# Mutating a nanobody against the kinase RsbW

The target is the serine/threonine-protein kinase RsbW from Nocardioides scoriae.

Target sequence: MTSTSVVTPEGPTVSNRPDVELRLPAESAYVAVLRMTTAGLAARLDFTLDDIEDLRMAVGEACALVLEHASARGDLRASFDLSDGSIRVSISADSEPGSEPDSDSFGWQVLTALTSDVRTHREGALLWVSFTVRSSITA

Starting nanobody, numbered sequentially along the chain: EVQLVESGGGLVQTGGSLRLSCTASGSISRFYIMGWYRQVPGTQYELVAGIKGSGTPFYEDSVKGRFTISRDNAKNTLYLQMNSLKPEDTGMYYCAGIDGETNDKSWGQGTQVTVSS

Predicted complex (target, then binder):
């Protein structure tokens, strides 16, 4: 008996889904969990220790940016998309209406210097920051 | 808590050079990144140059080739050598660091750099 002999086509409604997704309380105490998870995911990529440190710091700065105006009792969310030699990270939190990440801050400047394709936007109540880190080995 | 104090700012003519120093009250090896930031009058703060704990530097495009950042962990000092200065480089220059374990940020008081035409 073959448990995989039947294949059902998937419908077109499923689009991009992150490789890993976390949902945590929107509190700075949980940022360490995201940084540890990020380091663990980087081990699946050909990243140097310096690349991993840059990634950890970028996650910390992105978290700080979205948490600045986070709603009480909201969520901190992270999505990770792994590719050969790179990772795209998206960090979001439920935010107060009308708030924006401080894109002129010290943390923003560091984030843009150490990563690539940094973006922010608002989707309903979610405010998010995303960025890409590429391995210095496979470049 | 590590305190940062900048020095070496001043008035210089276009094309001149200055060397900024940032001395820390404790070990700078704790910082994953240190950097120099400036506020040019009428603008926001901008990163000028940074250096990772590994020693790898990075620069804003407008200063690349003219400025050199370095750090001396034994002396707990960060440096910025600024050559071929332009009036656009005029501003208050701040030393900063980010603790790699806590993400806490440290800032100095700033040192003024003025480049005359």
């Amino acid at each position: 008996m073959t448990s995989t002999s039947v294949v059902t086509p998937e419908g077109p409604t499923v689009s991009n889904r992150p490789d890993v997704e976390l949902r945590l309380p929107a509190e700075s105490a949980y940022v360490a969990v995201l940084r540890m998870t990020t380091a663990g995911l980087a081990a699946r990529l050909d990243f140097t220790l310096d690349d991993i440190e840059d990634l950890r710091m970028a996650v910390g700065e992105a978290c700080a940016l979205v948490l600045e105006h986070a709603s009480a009792r909201g969520d901190l969310r992270a999505s990770f998309d792994l590719s050969d030699g790179s990772i795209r990270v998206s960090i979001s939190a439920d935010s107060e209406p009308g708030s924006e990440p401080d894109s002129d801050s010290f943390g923003w400047q560091v984030l843009t210097a150490l990563t690539s394709d940094v973006r922010t936007h608002r989707e309903g109540a979610l405010l998010w920051v995303s960025f890409t880190v590429r391995s210095s080995i496979t470049a | 808590e590590v305190q940062l104090v900048e020095s070496g700012g001043g008035l210089v003519q276009t094309g001149g050079s200055l060397r900024l120093s940032c001395t820390a009250s404790g070990s700078i090896s704790r910082f994953y990144i240190m950097g120099w930031y400036r506020q040019v009058p009428g603008t926001q703060y901008e990163l000028v140059a940074g250096i990772k704990g590994s020693g790898t530097p990075f620069y804003e495009d407008s200063v690349k080739g003219r400025f050199t950042i370095s750090r001396d962990n034994a002396k707990n000092t960060l440096y910025l050598q600024m050559n071929s200065l332009k009036p656009e480089d005029t501003g208050m220059y701040y030393c900063a660091g980010i603790d790699g374990e806590t993400n806490d940020k440290s800032w100095g008081q700033g040192t003024q750099v003025t480049v005359s035409s």

Every structure and every effect on binding described here comes from computation, not experiment.

## Design 1: Phe58 to Asn

The Phe58 to Asn variant's predicted engagement with the target remains about steady. In the binder's CDR2, Phe58 rests against target Ala113, whereas the smaller, polar Asn finds no lasting partner. That hydrophobic contact seems to contribute little here. The starting design is retained.

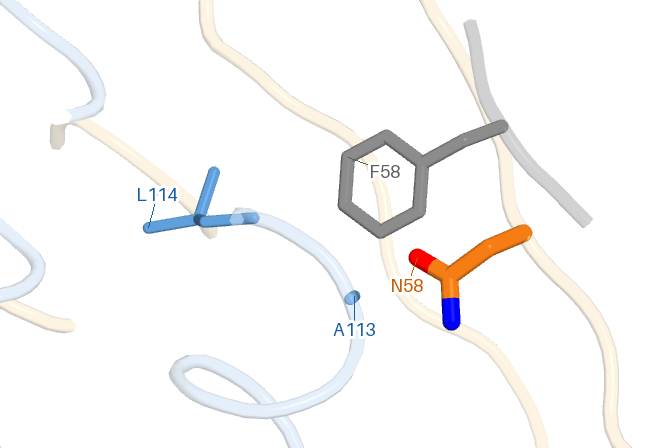
Phe58 to Asn near target Ala113 and Leu114, with the old side chain gray, the new one orange and target residues blue. Throughout, dashed lines are the polar contacts of just the one model drawn; the text follows the consensus of the predictions, so the two can differ.

## Design 2: Tyr32 to Lys and Glu101 to Asp

With Tyr32 to Lys in CDR1 and Glu101 to Asp in CDR3, the binder is predicted to hold the target less firmly. Tyr32 lies against target Glu53 and Met57, but Lys keeps only Met57. Asp101 loses the backbone hydrogen bond to target Arg35, and neighboring Gly100 loses its own to target Arg56. Either mutation could be responsible, and neither is kept.

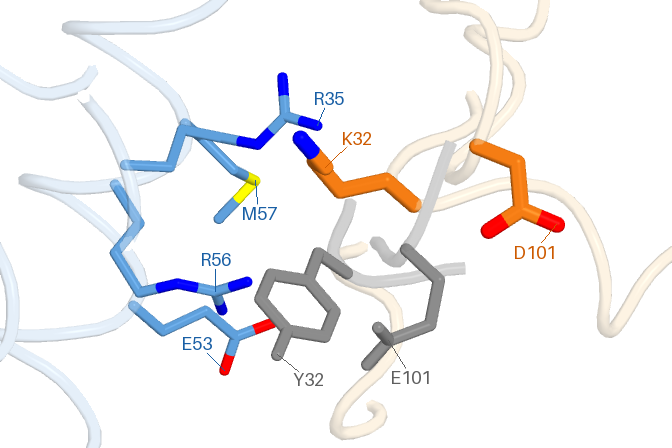
Tyr32 to Lys and Glu101 to Asp, with target Arg35, Glu53, Arg56 and Met57.

## Design 3: Ile98 to Glu and Gly100 to Asp

The variant combining Ile98 to Glu and Gly100 to Asp, both in CDR3, is expected to bind more weakly. Ile98 sits against a hydrophobic patch of target Met57, Phe106 and Val110. Glu gives this up and brings a negative charge near target Glu61, a plausible source of repulsion. Asp100 loses the backbone bond to target Arg56, and binder Asn103 lets go of target Gly60 and Glu61. Both mutations are dropped.

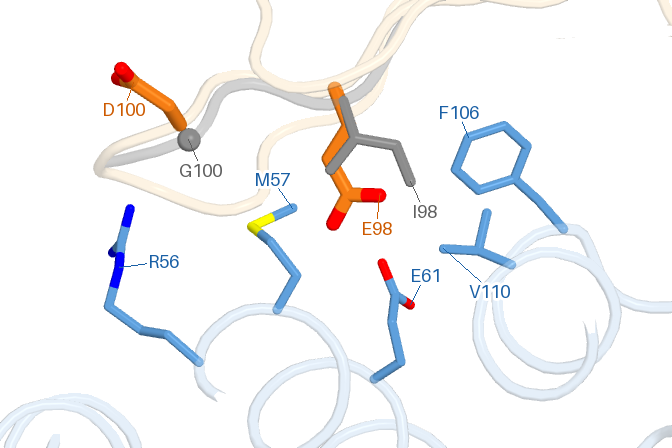
Ile98 to Glu and Gly100 to Asp, with target Arg56, Met57, Glu61, Phe106 and Val110.

## Design 4: Arg30 to Ile and Ile33 to Val

Arg30 to Ile and Ile33 to Val modify CDR1, and the binder's predicted affinity rises. The contacts do not explain why. Position 30 has no stable target contact before or after, Val33 touches target Val110 as Ile did, and binder Gly100 loses its backbone bond to target Arg56. Both mutations go forward in the best design so far.

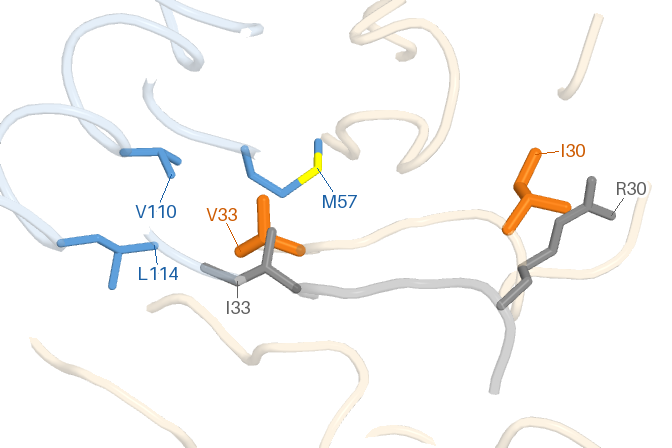
Ile33 to Val and Arg30 to Ile, with target Met57, Val110 and Leu114.

## Design 5: Ile98 to Val and Gly100 to Lys

The mutations are Ile98 to Val and Gly100 to Lys, and the modelled hold on the target is looser. In the best design so far, Ile98 contacts target Phe106 and Val110. The shorter Val touches Met57 and Phe106 but misses Val110, while Lys100 only grazes target Arg35. New contacts from binder Tyr37 to target Phe106 and Gln109 apparently do not compensate, and the pair is discarded.

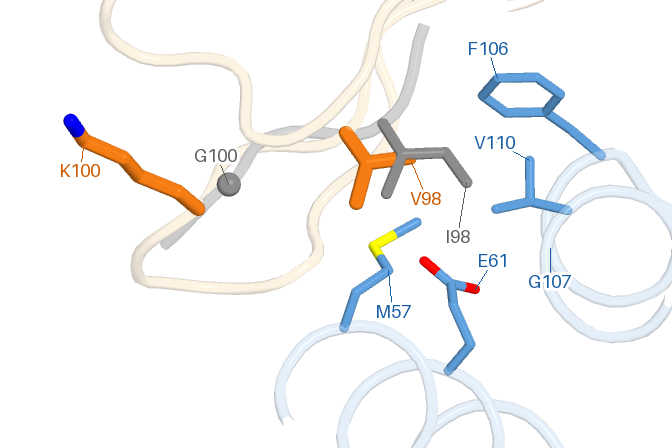
Ile98 to Val and Gly100 to Lys, with target Met57, Phe106 and Val110.

## Design 6: Ile98 to Leu

With Ile98 to Leu alone, predicted engagement fades. Like Val, Leu trades target Val110 for Met57 while keeping Phe106. Binder Val33 and Tyr37 gain contacts with target Phe106 and Ser105, respectively, to no net benefit. Leu and Ile have the same size but branch differently, which suggests that this patch selects for shape as well as hydrophobicity. Ile98 stays.

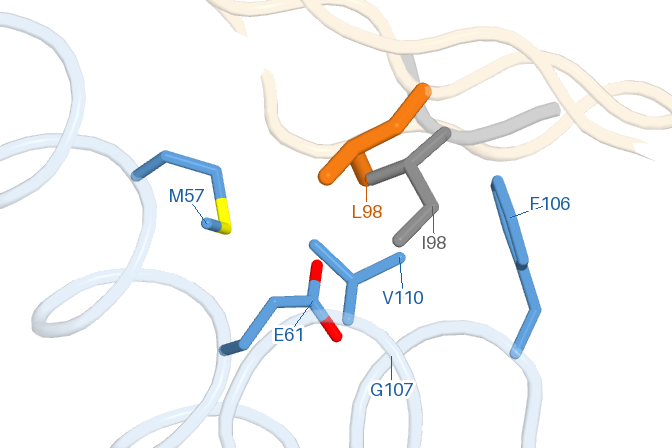
Ile98 to Leu, with target Met57, Phe106 and Val110.

## Design 7: Ser54 to Arg and Asp99 to Asn

With Ser54 to Arg in CDR2 and Asp99 to Asn in CDR3, the binder is predicted to hold on about as firmly. Ser54 only brushes target Asp50, whereas Arg forms a salt bridge with it. Asn99 loses a faint contact with target Met57. The bridge may barely repay the cost of taking its charges out of water, or the mutations may offset each other. Neither is kept.

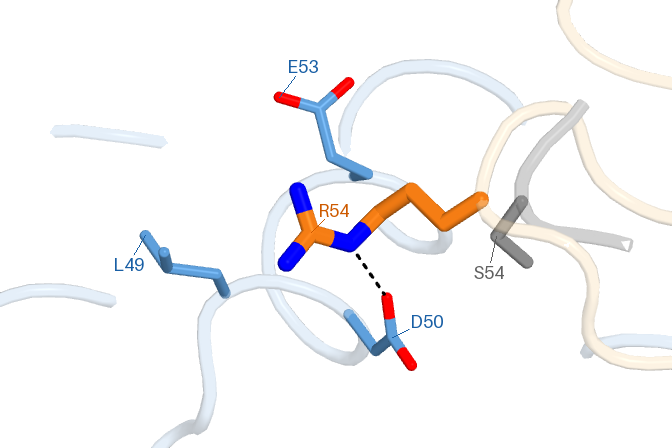
Ser54 to Arg, with target Leu49, Asp50 and Glu53.

## Design 8: Tyr32 to Met and Val33 to Phe

All told, the Tyr32 to Met and Val33 to Phe variant is expected to bind more weakly. Tyr32 now touches target Glu53, Met57 and Leu114 and hydrogen-bonds to Asp54, but Met retains only Met57. Phe33 extends its position's reach from target Val110 to Met57 and Phe106 as well. Both designs that replace Tyr32 fare worse, hinting that its ring and hydroxyl matter, though neither isolates it. The pair is set aside.

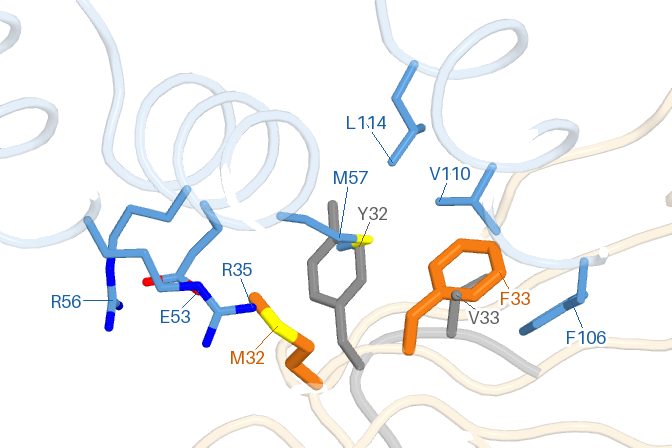
Tyr32 to Met and Val33 to Phe, with target Glu53, Met57, Phe106, Val110 and Leu114.

## Design 9: Ser54 to Asp and Phe58 to Tyr

Ser54 to Asp and Phe58 to Tyr alter CDR2, and computed affinity falls. Tyr58 loses the contacts Phe makes with target Ala113 and Leu114. Asp54 finds no stable partner, and binder Lys52 loses its salt bridge to target Asp50. An added negative charge may suit this acidic stretch poorly, but the two mutations cannot be separated. Both are dropped.

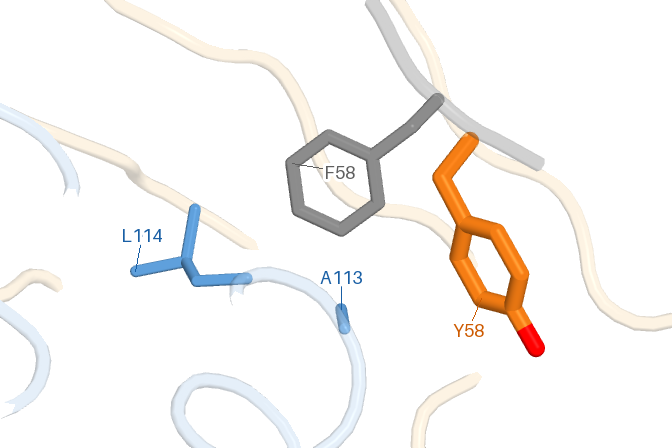
Phe58 to Tyr, with target Ala113 and Leu114.

## Design 10: Gly100 to Trp

The mutation is Gly100 to Trp, and the predicted hold is neither clearly tighter nor looser. Gly skims target Arg56 and Met57, and the much larger Trp merely skims Arg35 and Arg56. There seems to be room here, but no pocket to reward the ring. Gly100 stays.

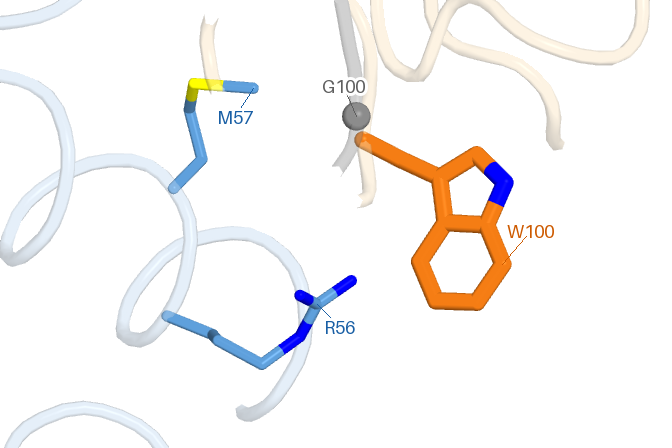
Gly100 to Trp, with target Arg56 and Met57.

## Design 11: Lys105 to His

The Lys105 to His variant's predicted engagement intensifies. At this CDR3 position, Lys forms a salt bridge with target Glu61. His instead hydrogen-bonds to Glu61 and nestles against both it and target Phe106, so its polar ring plausibly serves an acidic and an aromatic neighbor at once. In the binder's framework, Tyr37 gains contacts with target Asp104 and Ser105, and Leu47 with target Val110. This becomes the best design so far.

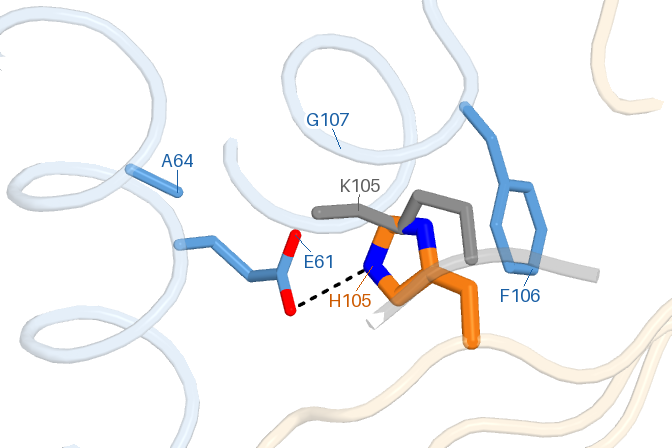
Lys105 to His, with target Glu61, Ala64, Phe106 and Gly107.

## Design 12: Gly53 to Leu and Ser54 to Asn

With Gly53 to Leu and Ser54 to Asn in CDR2, the binder is predicted to hold the target more firmly. The neutral amide of Asn54 turns a glancing contact with target Asp50 into a hydrogen bond, although binder Lys52 loses its bridge to Asp50 and binder Phe58 leaves target Leu114. Position 53 has no lasting target contact either way, but replacing flexible Gly could stiffen the loop. Either mutation may help, and both join the best design so far.

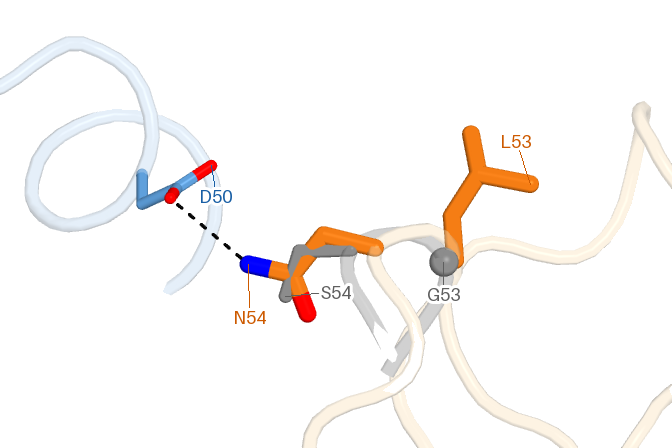
Ser54 to Asn and Gly53 to Leu, with target Asp50.

## Design 13: Phe58 to Ser and Asp99 to Ser

The variant with Phe58 to Ser and Asp99 to Ser is expected to bind more weakly. Ser58 loses target Ala113, position 99 still only grazes target Met57, and binder Glu101 loses a salt bridge to target Arg56. Since Asn58 is tolerated in the starting design, the missing ring may not be the whole explanation. Neither mutation is kept.

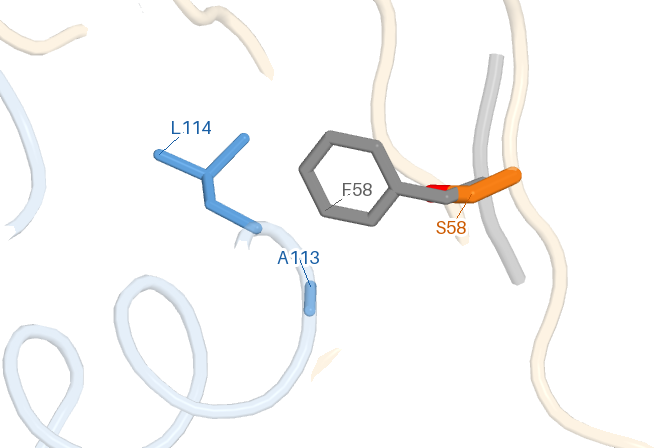
Phe58 to Ser, with target Ala113 and Leu114.

## Design 14: Gly100 to Gln

Gly100 to Gln modifies CDR3, and predicted affinity holds roughly steady. Gln keeps the backbone hydrogen bond that Gly now makes to target Arg35 and adds a bond to target Glu53, while binder Lys52 loses its packing against target Asp54. As with Trp, a side chain here brings no clear gain, so Gly100 remains.

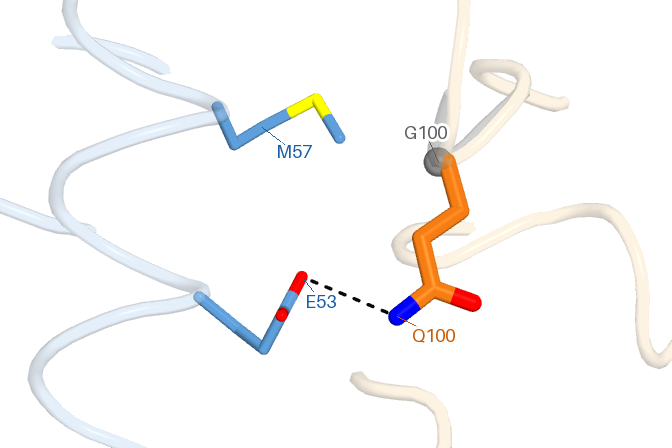
Gly100 to Gln, with target Glu53 and Met57.

## Design 15: Asp99 to Glu and His105 to Thr

The mutations are Asp99 to Glu and His105 to Thr, and the modelled hold is far looser. Thr105 loses target Glu61 and scarcely reaches target Phe106, which also loses its contact with binder Trp107. Glu99, like Asp, only brushes target Met57. The contacts point to the loss of His105, though Glu99 could contribute. Both mutations are discarded.

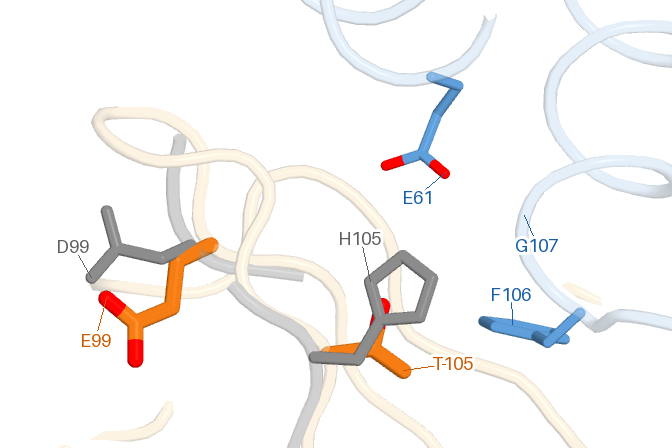
His105 to Thr and Asp99 to Glu, with target Glu61, Phe106 and Gly107.

## The final design and what RsbW wants

Design 12 is the best overall, with predicted binding far better than the start. It carries Arg30 to Ile, Ile33 to Val, Gly53 to Leu, Ser54 to Asn and Lys105 to His.

Final sequence: EVQLVESGGGLVQTGGSLRLSCTASGSISIFYVMGWYRQVPGTQYELVAGIKLNGTPFYEDSVKGRFTISRDNAKNTLYLQMNSLKPEDTGMYYCAGIDGETNDHSWGQGTQVTVSS

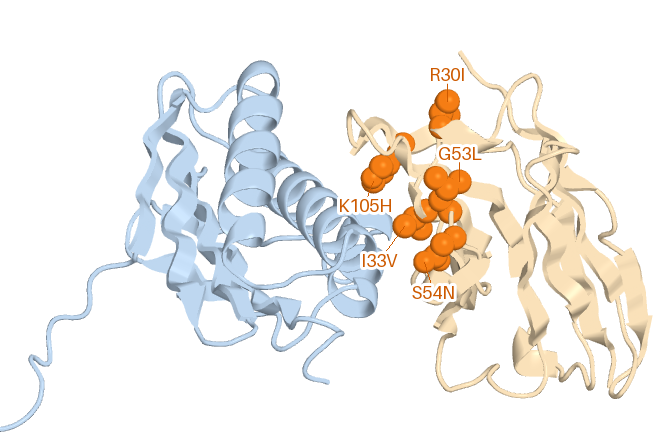
The final complex, with the target pale blue, the binder pale orange and side chains that differ from the start as orange spheres.

The predictions favor a binder that closely surrounds target Phe106 and Val110. The clearest preferences, each shown by a single mutation, are Ile over Leu at binder position 98 and His over Lys at 105, where the ring also reaches target Glu61. The binder's Tyr37, Leu47, Ala96 and Trp107 line the same patch, though none is varied.

Along the target's acidic stretch of Asp50, Glu53 and Asp54, the favored binder offers hydrogen-bond donors and a positive charge: Tyr32, Lys52 and Asn54, the last introduced together with Leu53. In CDR3, the backbone of Gly100 and Glu101 holds target Arg35, Glu101 pairs with target Arg56, and Asn103 links target Arg35 and Glu61.

The predictions argue against reshaping Ile98 and, with less certainty because the mutations come in pairs, against replacing Tyr32, shrinking His105 or placing acidic side chains near target Asp50 or Glu61. Extra bulk or an extra hydrogen bond at binder position 100 earns no clear predicted benefit.